# Nanobody variants against S-adenosylmethionine decarboxylase

A tryptophan stands out in this mostly helical site on S-adenosylmethionine decarboxylase from Candidatus Saccharibacteria, alongside charged residues, valines and alanines. The structures are computed, as is the direction of every change in binding, with no experimental confirmation.

Target sequence: MKAERLQTMTFKITGGSTVCLNSRIVVQQALREIAWRVGLSAVRSVSHDYVPYGIGVALLLPEAHIAARTWPETGLAYVTMTTCQPVENEMISSLERVLGAAFVAEQVETGVVNL

Starting nanobody: EVQLQESGGGLVQAGGSLRLSCAASGSLSNTFSMGWYRQAPGKQREVVAVIWSIGITEYVDSVKGRFTISRDNAKNTVYLQMNSLKPEDTAVYYCNVLFRGPGGYDEWGKGTLVTVSS

Here is the predicted structure of the unmutated complex.
Amino acid sequence: MKAERLQTMTFKITGGSTVCLNSRIVVQQALREIAWRVGLSAVRSVSHDYVPYGIGVALLLPEAHIAARTWPETGLAYVTMTTCQPVENEMISSLERVLGAAFVAEQVETGVVNL
Amino acid sequence: EVQLQESGGGLVQAGGSLRLSCAASGSLSNTFSMGWYRQAPGKQREVVAVIWSIGITEYVDSVKGRFTISRDNAKNTVYLQMNSLKPEDTAVYYCNVLFRGPGGYDEWGKGTLVTVSS
Repeated sequence: MKAERLQTMTFKITGGSTVCLNSRIVVQQALREIAWRVGLSAVRSVSHDYVPYGIGVALLLPEAHIAARTWPETGLAYVTMTTCQPVENEMISSLERVLGAAFVAEQVETGVVNL
Repeated sequence: EVQLQESGGGLVQAGGSLRLSCAASGSLSNTFSMGWYRQAPGKQREVVAVIWSIGITEYVDSVKGRFTISRDNAKNTVYLQMNSLKPEDTAVYYCNVLFRGPGGYDEWGKGTLVTVSS
């Protein structure tokens, strides 16, 4: 394991579907799929349905985590992911496509922090 | 490995209808989602409709009520029924499938041109 390098990615989803962004199952499956694409599976998960709208999900992974918070009323979501290994730009684009499809989003933007 | 082939595009008058088909060369049983995207000249490719593996469908607002996505798993085919077409719908339409699993990948069709004349 290369635990000394940390990469954090934040995906900003805009123009997303109200129905999809307010579905716990959609959010959970999207986060599980982006974990699978980088070769990881959730050890534990927690979710919360906000009032009047919105979903929060956090997945704990062996050496990482993924979390999401949605605002269906404005078509917005953020997904954050921390990994101990750098994720290549082509994989980041792949993760963006998963999130875009899951939420039927107009745009997915990604910021990356390497520490 | 799986290849996608679109058909059904063409020239149609405003207010008309077209049905696009996307035939896959292999099974679509292990998919996260299937969808239709379009790209007009000089614009970025945009999502049109998505059908998720559990049967949920969703559409971009500009086509809601006019377009319907569906699938026939026995034929490994995804459809887009386009009604009440407008000149603004003119674009190359692409089929997309997101496959599940480690090292997951997506496949795109080559596209089919839809031209809506006024």

Numbering is sequential along each chain and follows no antibody scheme. Each variant is built on and compared with the current lead, initially the starting nanobody.

## Variant 1: I54W

I54W is predicted to improve binding. In the nanobody's CDR2, Ile54 only grazes the target's Ile25, whereas tryptophan lies against Val26 and Gln29, probably because its broad ring reaches further across the helix. The nanobody's Trp52 also gains contact with Cys20, while its Val50 leaves Val104. This variant becomes the current lead.

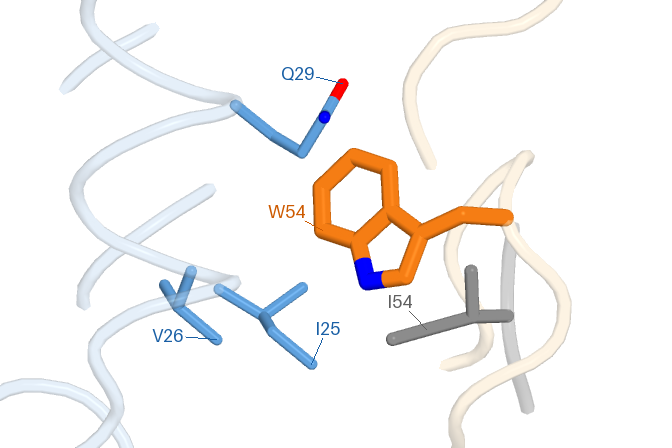
I54W beside target residues Ile25, Val26 and Gln29, with the old side chain gray, the new one orange and the target's residues blue. Dashes in these pictures mark polar contacts in a single prediction; the description keeps to bonds found in a majority of the models.

## Variant 2: W52Y

With W52Y, predicted binding improves. Trp52 in CDR2 rests on the target's Cys20 and Ala102. Tyrosine gives up Cys20 but stays on Ala102 and hydrogen-bonds to the backbone of Ala101 and Ala102. A ring tipped with a hydroxyl seems well suited to this helix end. The mutation is kept.

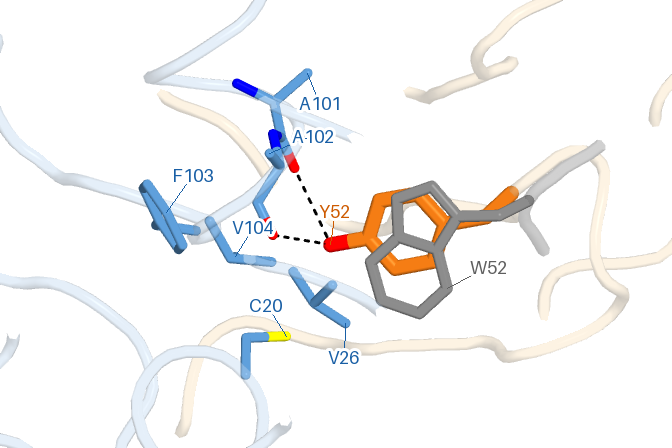
W52Y with target residues Cys20, Ala101, Ala102 and Val104.

## Variant 3: E58Y and D106E

Together, E58Y and D106E are predicted to improve binding greatly. In CDR2, Tyr58 loses the glutamate's hydrogen bond to the target's Ser17 but still covers Ser17, Cys20 and Val104, a fairly nonpolar patch that may prefer a ring to a charge. In CDR3, Asp106 forms salt bridges with the target's Arg37 and Arg97, while Glu106 retains only the latter. The nanobody's Phe32 loses contact with Gln29. Neither mutation can be credited separately, and both enter the current lead.

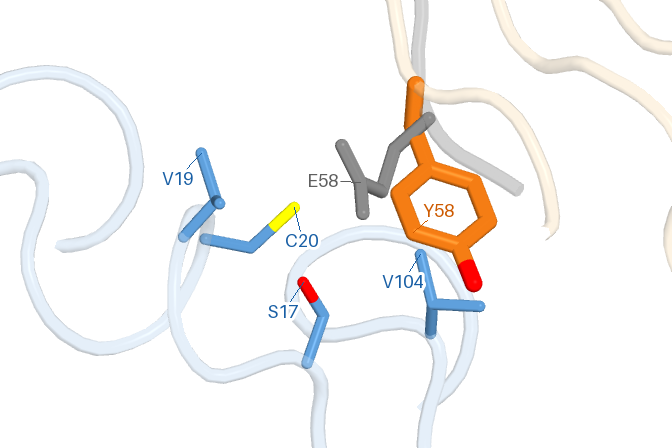
E58Y with target residues Ser17, Val19, Cys20 and Val104.

## Variant 4: L98V and R100Y

The CDR3 pair L98V and R100Y is predicted to impair binding severely. In the current lead, Leu98 sits on the target's Val98, and Arg100 lies against Trp36 while forming a salt bridge with Glu33. The variant cannot be placed reliably, so whether the shorter side chain or the missing charge matters remains open. Both mutations are dropped.

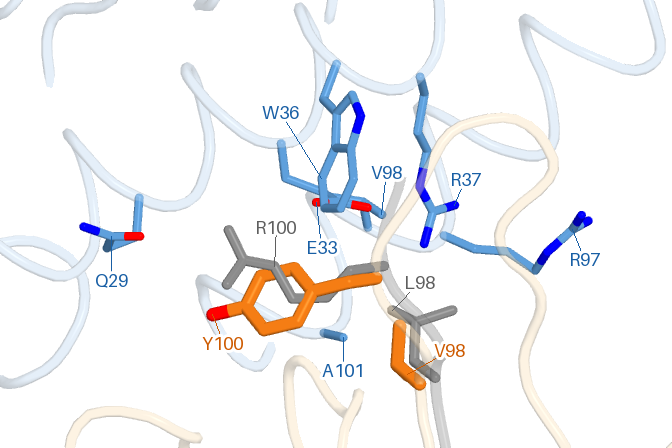
L98V and R100Y with target residues Glu33, Trp36, Arg37 and Val98.

## Variant 5: Y58F and G101Y

Combining Y58F with G101Y strongly impairs predicted binding. Phe58 covers the same patch as the tyrosine. In CDR3, Tyr101 preserves the glycine's backbone hydrogen bond to the target's Glu33 and adds packing on Trp36 and Arg37. These contacts do not explain the decline, and the current lead stands.

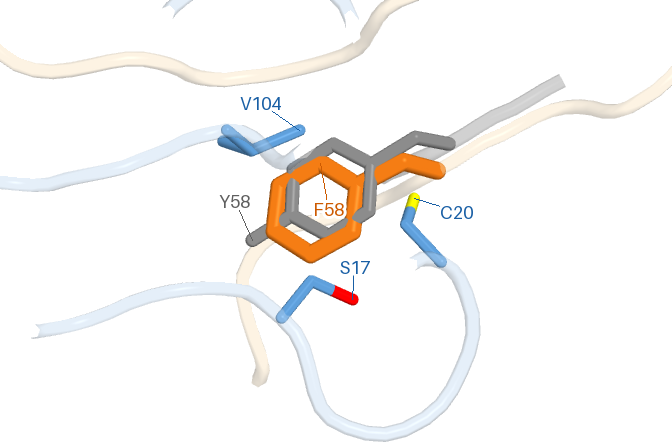
Y58F with target residues Ser17, Cys20 and Val104.

## Variant 6: Y52K and G104L

Y52K with G104L is predicted to impair binding sharply. Lysine removes the ring that hydrogen-bonds to the target's Ala101 and Ala102 backbone, and leucine adds bulk in CDR3 where Gly104 brushes Arg37 and Ser94. Either could be responsible, and no dependable structure emerges to distinguish them. Neither is kept.

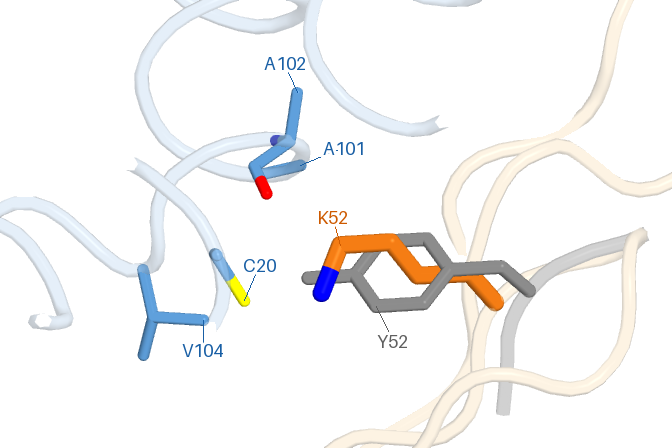
Y52K with target residues Cys20, Ala101, Ala102 and Val104.

## Variant 7: R100S

Binding is predicted to improve with R100S. Serine replaces the salt bridge to the target's Glu33 with a hydrogen bond and still contacts Trp36. A small polar group may satisfy the glutamate without holding a long, flexible, positive side chain near the target's Arg37. This variant becomes the current lead.

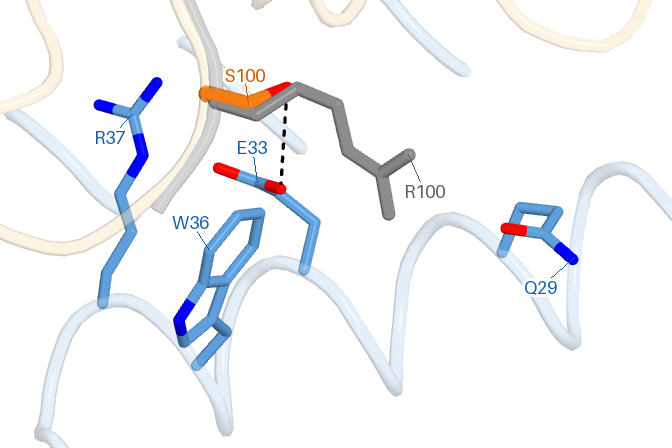
R100S with target residues Gln29, Glu33, Trp36 and Arg37.

## Variant 8: W54T and S100M

For W54T plus S100M, predicted binding is heavily impaired. Threonine lacks the ring that now spans the target's Ile25, Val26 and Gln29, and methionine lacks the hydroxyl that engages Glu33. Both losses are plausible causes, but the variant's placement is too uncertain to say more. The pair is discarded.

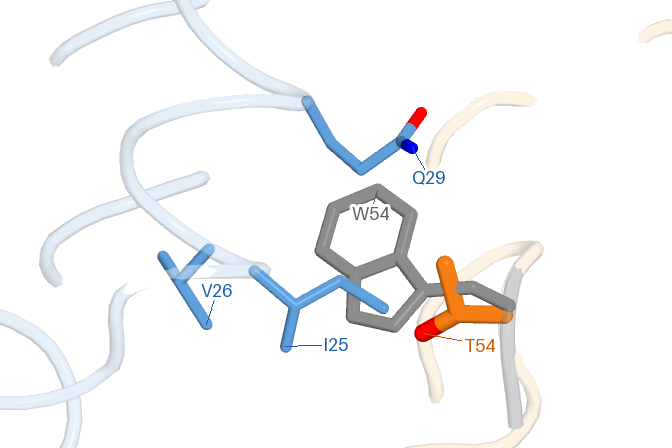
W54T, with the variant laid onto the earlier design's pose, beside target residues Ile25, Val26 and Gln29.

## Variant 9: G101I

G101I is predicted to impair binding markedly. The glycine's backbone hydrogen bond to the target's Glu33 disappears, and isoleucine merely skims Trp36 and Arg37. Glycine permits backbone angles that other residues resist, which may matter in this part of CDR3. It stays in place.

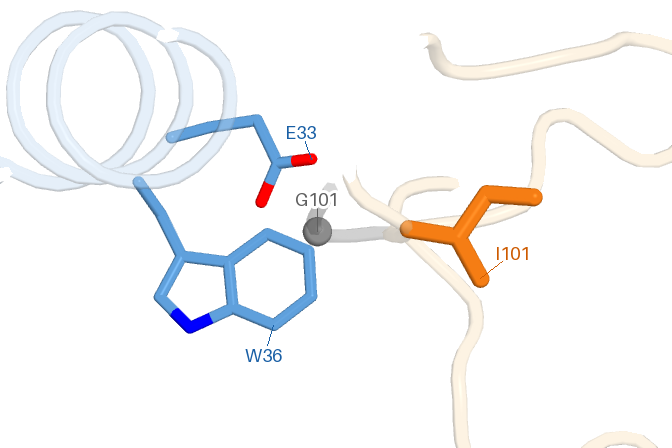
G101I with target residues Glu33 and Trp36.

## Variant 10: G104Y

Introducing G104Y impairs predicted binding. In the current lead, the backbone of Gly104 hydrogen-bonds to the target's Arg37. Tyrosine packs against Arg37 and Ser94 but loses that bond, apparently an unfavorable exchange. The mutation is set aside.

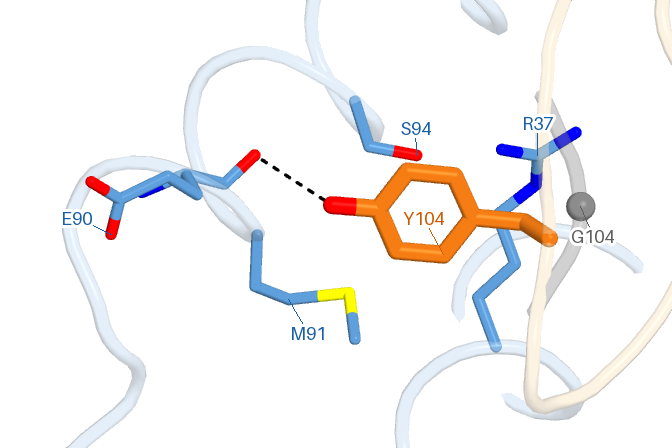
G104Y with target residues Arg37, Glu90, Met91 and Ser94.

## Variant 11: F99T and G101D

F99T and G101D together are predicted to impair binding substantially. In CDR3, Thr99 maintains the phenylalanine's backbone hydrogen bond to the target's Arg37, but Asp101 loses the bond to Glu33 and hardly reaches Arg37. The nanobody's Phe32 gains contact with Ala101. Position 101 is suspect, although the effects are not separated. The current lead is unchanged.

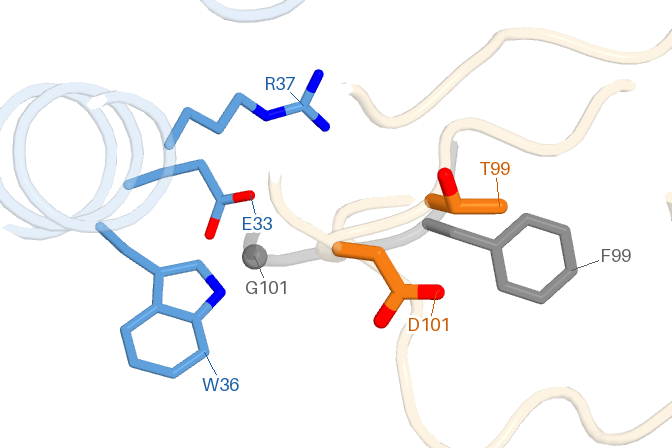
F99T and G101D with target residues Glu33, Trp36 and Arg37.

## Variant 12: P102I

P102I leaves predicted binding essentially unchanged. Proline and isoleucine both rest on the target's Trp36, and isoleucine also reaches Gly39. Either nonpolar side chain seems adequate at this CDR3 position, and the current lead keeps proline.

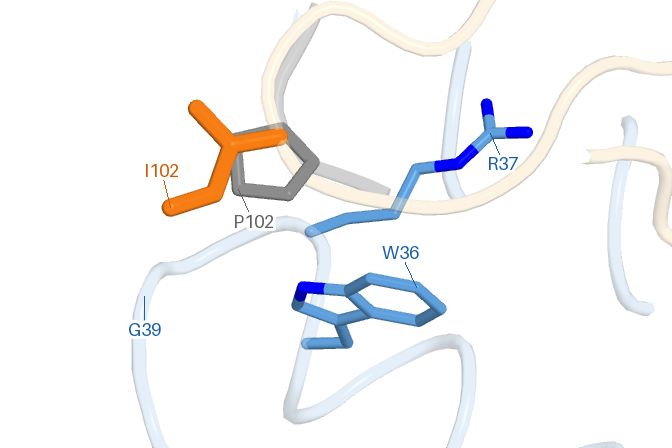
P102I with target residues Trp36, Arg37 and Gly39.

## Variant 13: S100T and G101S

Pairing S100T with G101S is predicted to impair binding considerably. Both positions lose their hydrogen bonds to the target's Glu33. Thr100 makes only glancing contact with Glu33, Trp36 and Arg37, as does Ser101 with Trp36. Even small additions seem to unsettle this stretch, though their shares are unknown. Neither is carried forward.

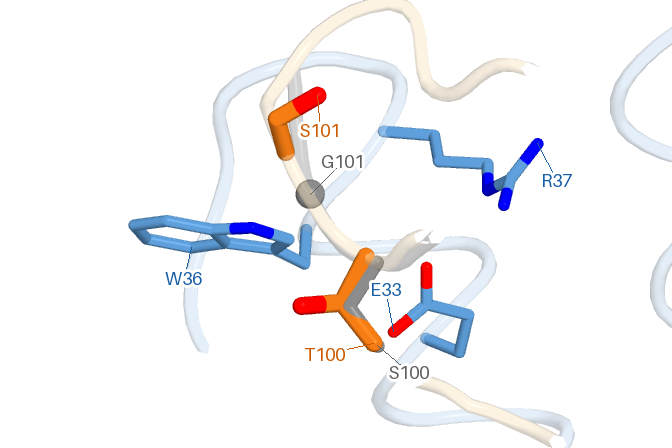
S100T and G101S with target residues Glu33, Trp36 and Arg37.

## Variant 14: G101R

With G101R, binding is predicted to be severely impaired. Arginine lies on the target's Trp36 and hydrogen-bonds to its backbone, but the bond to Glu33 is gone and the nanobody's Pro102 leaves Trp36. The new contacts appear to come at the expense of the loop's fit, and glycine is retained.

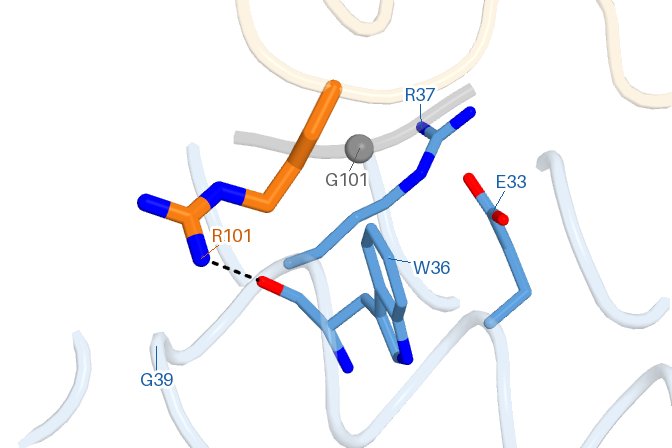
G101R with target residues Glu33, Trp36, Arg37 and Gly39.

## Variant 15: F32Y

F32Y is predicted to impair binding. In CDR1, Phe32 nestles against the target's Ala30, Glu33, Val98 and Ala102, whereas tyrosine keeps only Glu33 and Ala102. The added hydroxyl probably fits poorly in this largely nonpolar space between helices. Phenylalanine remains.

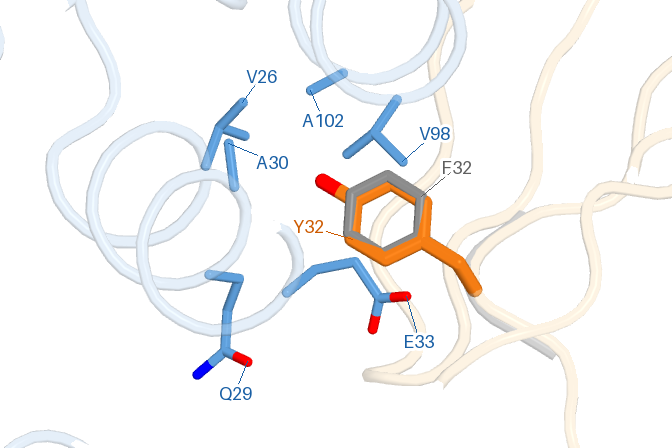
F32Y with target residues Ala30, Glu33, Val98 and Ala102.

## Variant 16: S100L

S100L greatly impairs predicted binding. Leucine still contacts the target's Trp36, and the nanobody's Tyr52 picks up Cys20, but the hydrogen bond to Glu33 is lost. Arginine and serine both engage that glutamate, which suggests that this position needs a polar partner for it. Serine stays.

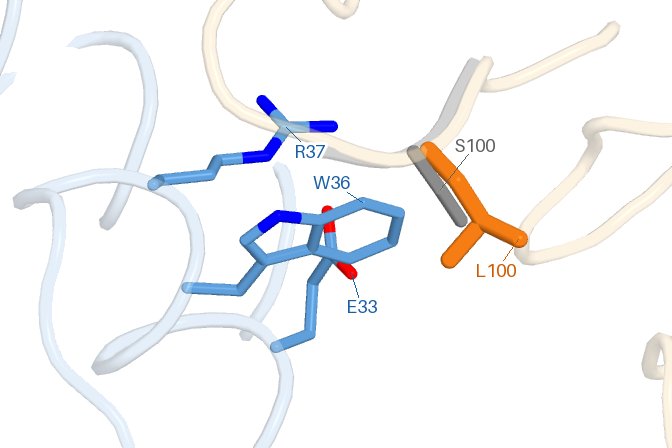
S100L with target residues Glu33, Trp36 and Arg37.

## Variant 17: Y58I

Y58I is predicted to impair binding strongly. Tyrosine spans the target's Ser17, Cys20 and Val104, while isoleucine contacts Val19 and Cys20, and the nanobody's Phe32 comes off Val98. Nonpolar character alone seems insufficient without the reach to cover this patch. The mutation is dropped.

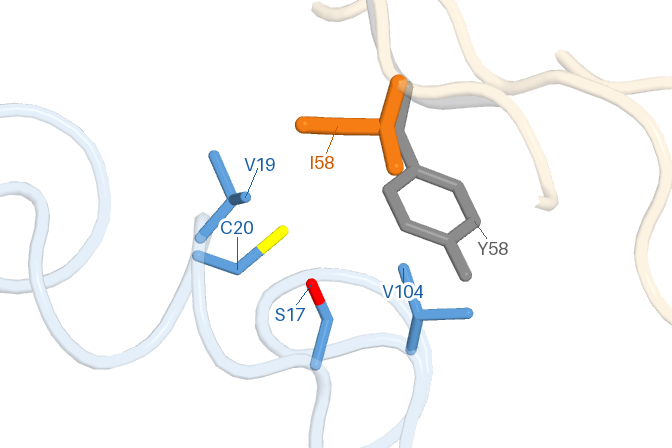
Y58I with target residues Ser17, Val19, Cys20 and Val104.

## Variant 18: G101T

Predicted binding is sharply impaired by G101T. Threonine loses the backbone hydrogen bond to the target's Glu33 and only brushes Trp36 and Arg37. A new bond from the nanobody's Ser100 backbone to Trp36 does not compensate. This again suggests a loop shape that depends on glycine, and the current lead stands.

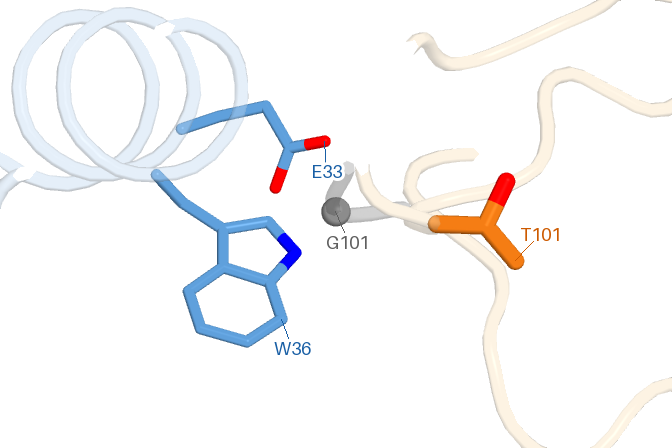
G101T with target residues Glu33 and Trp36.

## The final design

Variant 7 is the best overall, carrying I54W, W52Y, E58Y, D106E and R100S. It is predicted to bind far better than the starting nanobody, and its interface is modelled with confidence.

Final nanobody: EVQLQESGGGLVQAGGSLRLSCAASGSLSNTFSMGWYRQAPGKQREVVAVIYSWGITYYVDSVKGRFTISRDNAKNTVYLQMNSLKPEDTAVYYCNVLFSGPGGYEEWGKGTLVTVSS

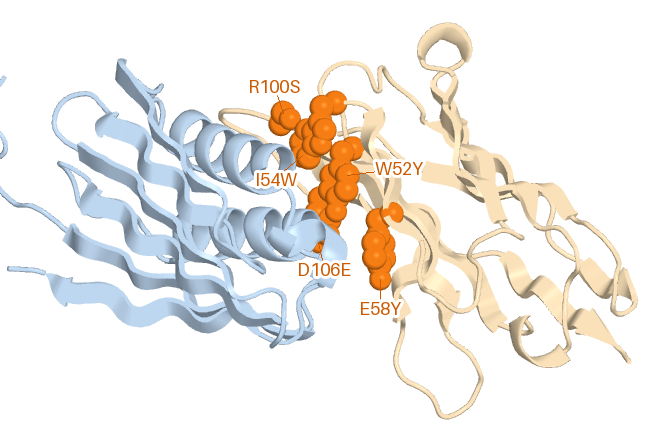
The whole final complex, with the target pale blue, the nanobody pale orange and the side chains that differ from the start as orange spheres.

## What the target wants from a binder

The predictions favor aromatic side chains in CDR1 and CDR2: Phe32 between the target's helices, Tyr52 hydrogen-bonded to the Ala101 and Ala102 backbone, Trp54 across Ile25, Val26 and Gln29, and Tyr58 over Ser17, Cys20 and Val104. The nanobody's Leu98 and framework Val47 add nonpolar contact with Val98 and Val104, respectively, and its Glu106 lies against Arg97, though none of these is tested alone.

In CDR3, the predictions favor a close fit built largely on backbone contacts. Ser100 and the Gly101 backbone engage the target's Glu33, while the backbones of Phe99 and Gly104 engage Arg37. Position 102 accepts proline or isoleucine against Trp36.

Above all, the predictions argue against replacing Gly101, since every variant that does so fares much worse, even when the Glu33 bond survives. They also disfavor leucine at 100, isoleucine at 58, and tyrosine at 32 or 104.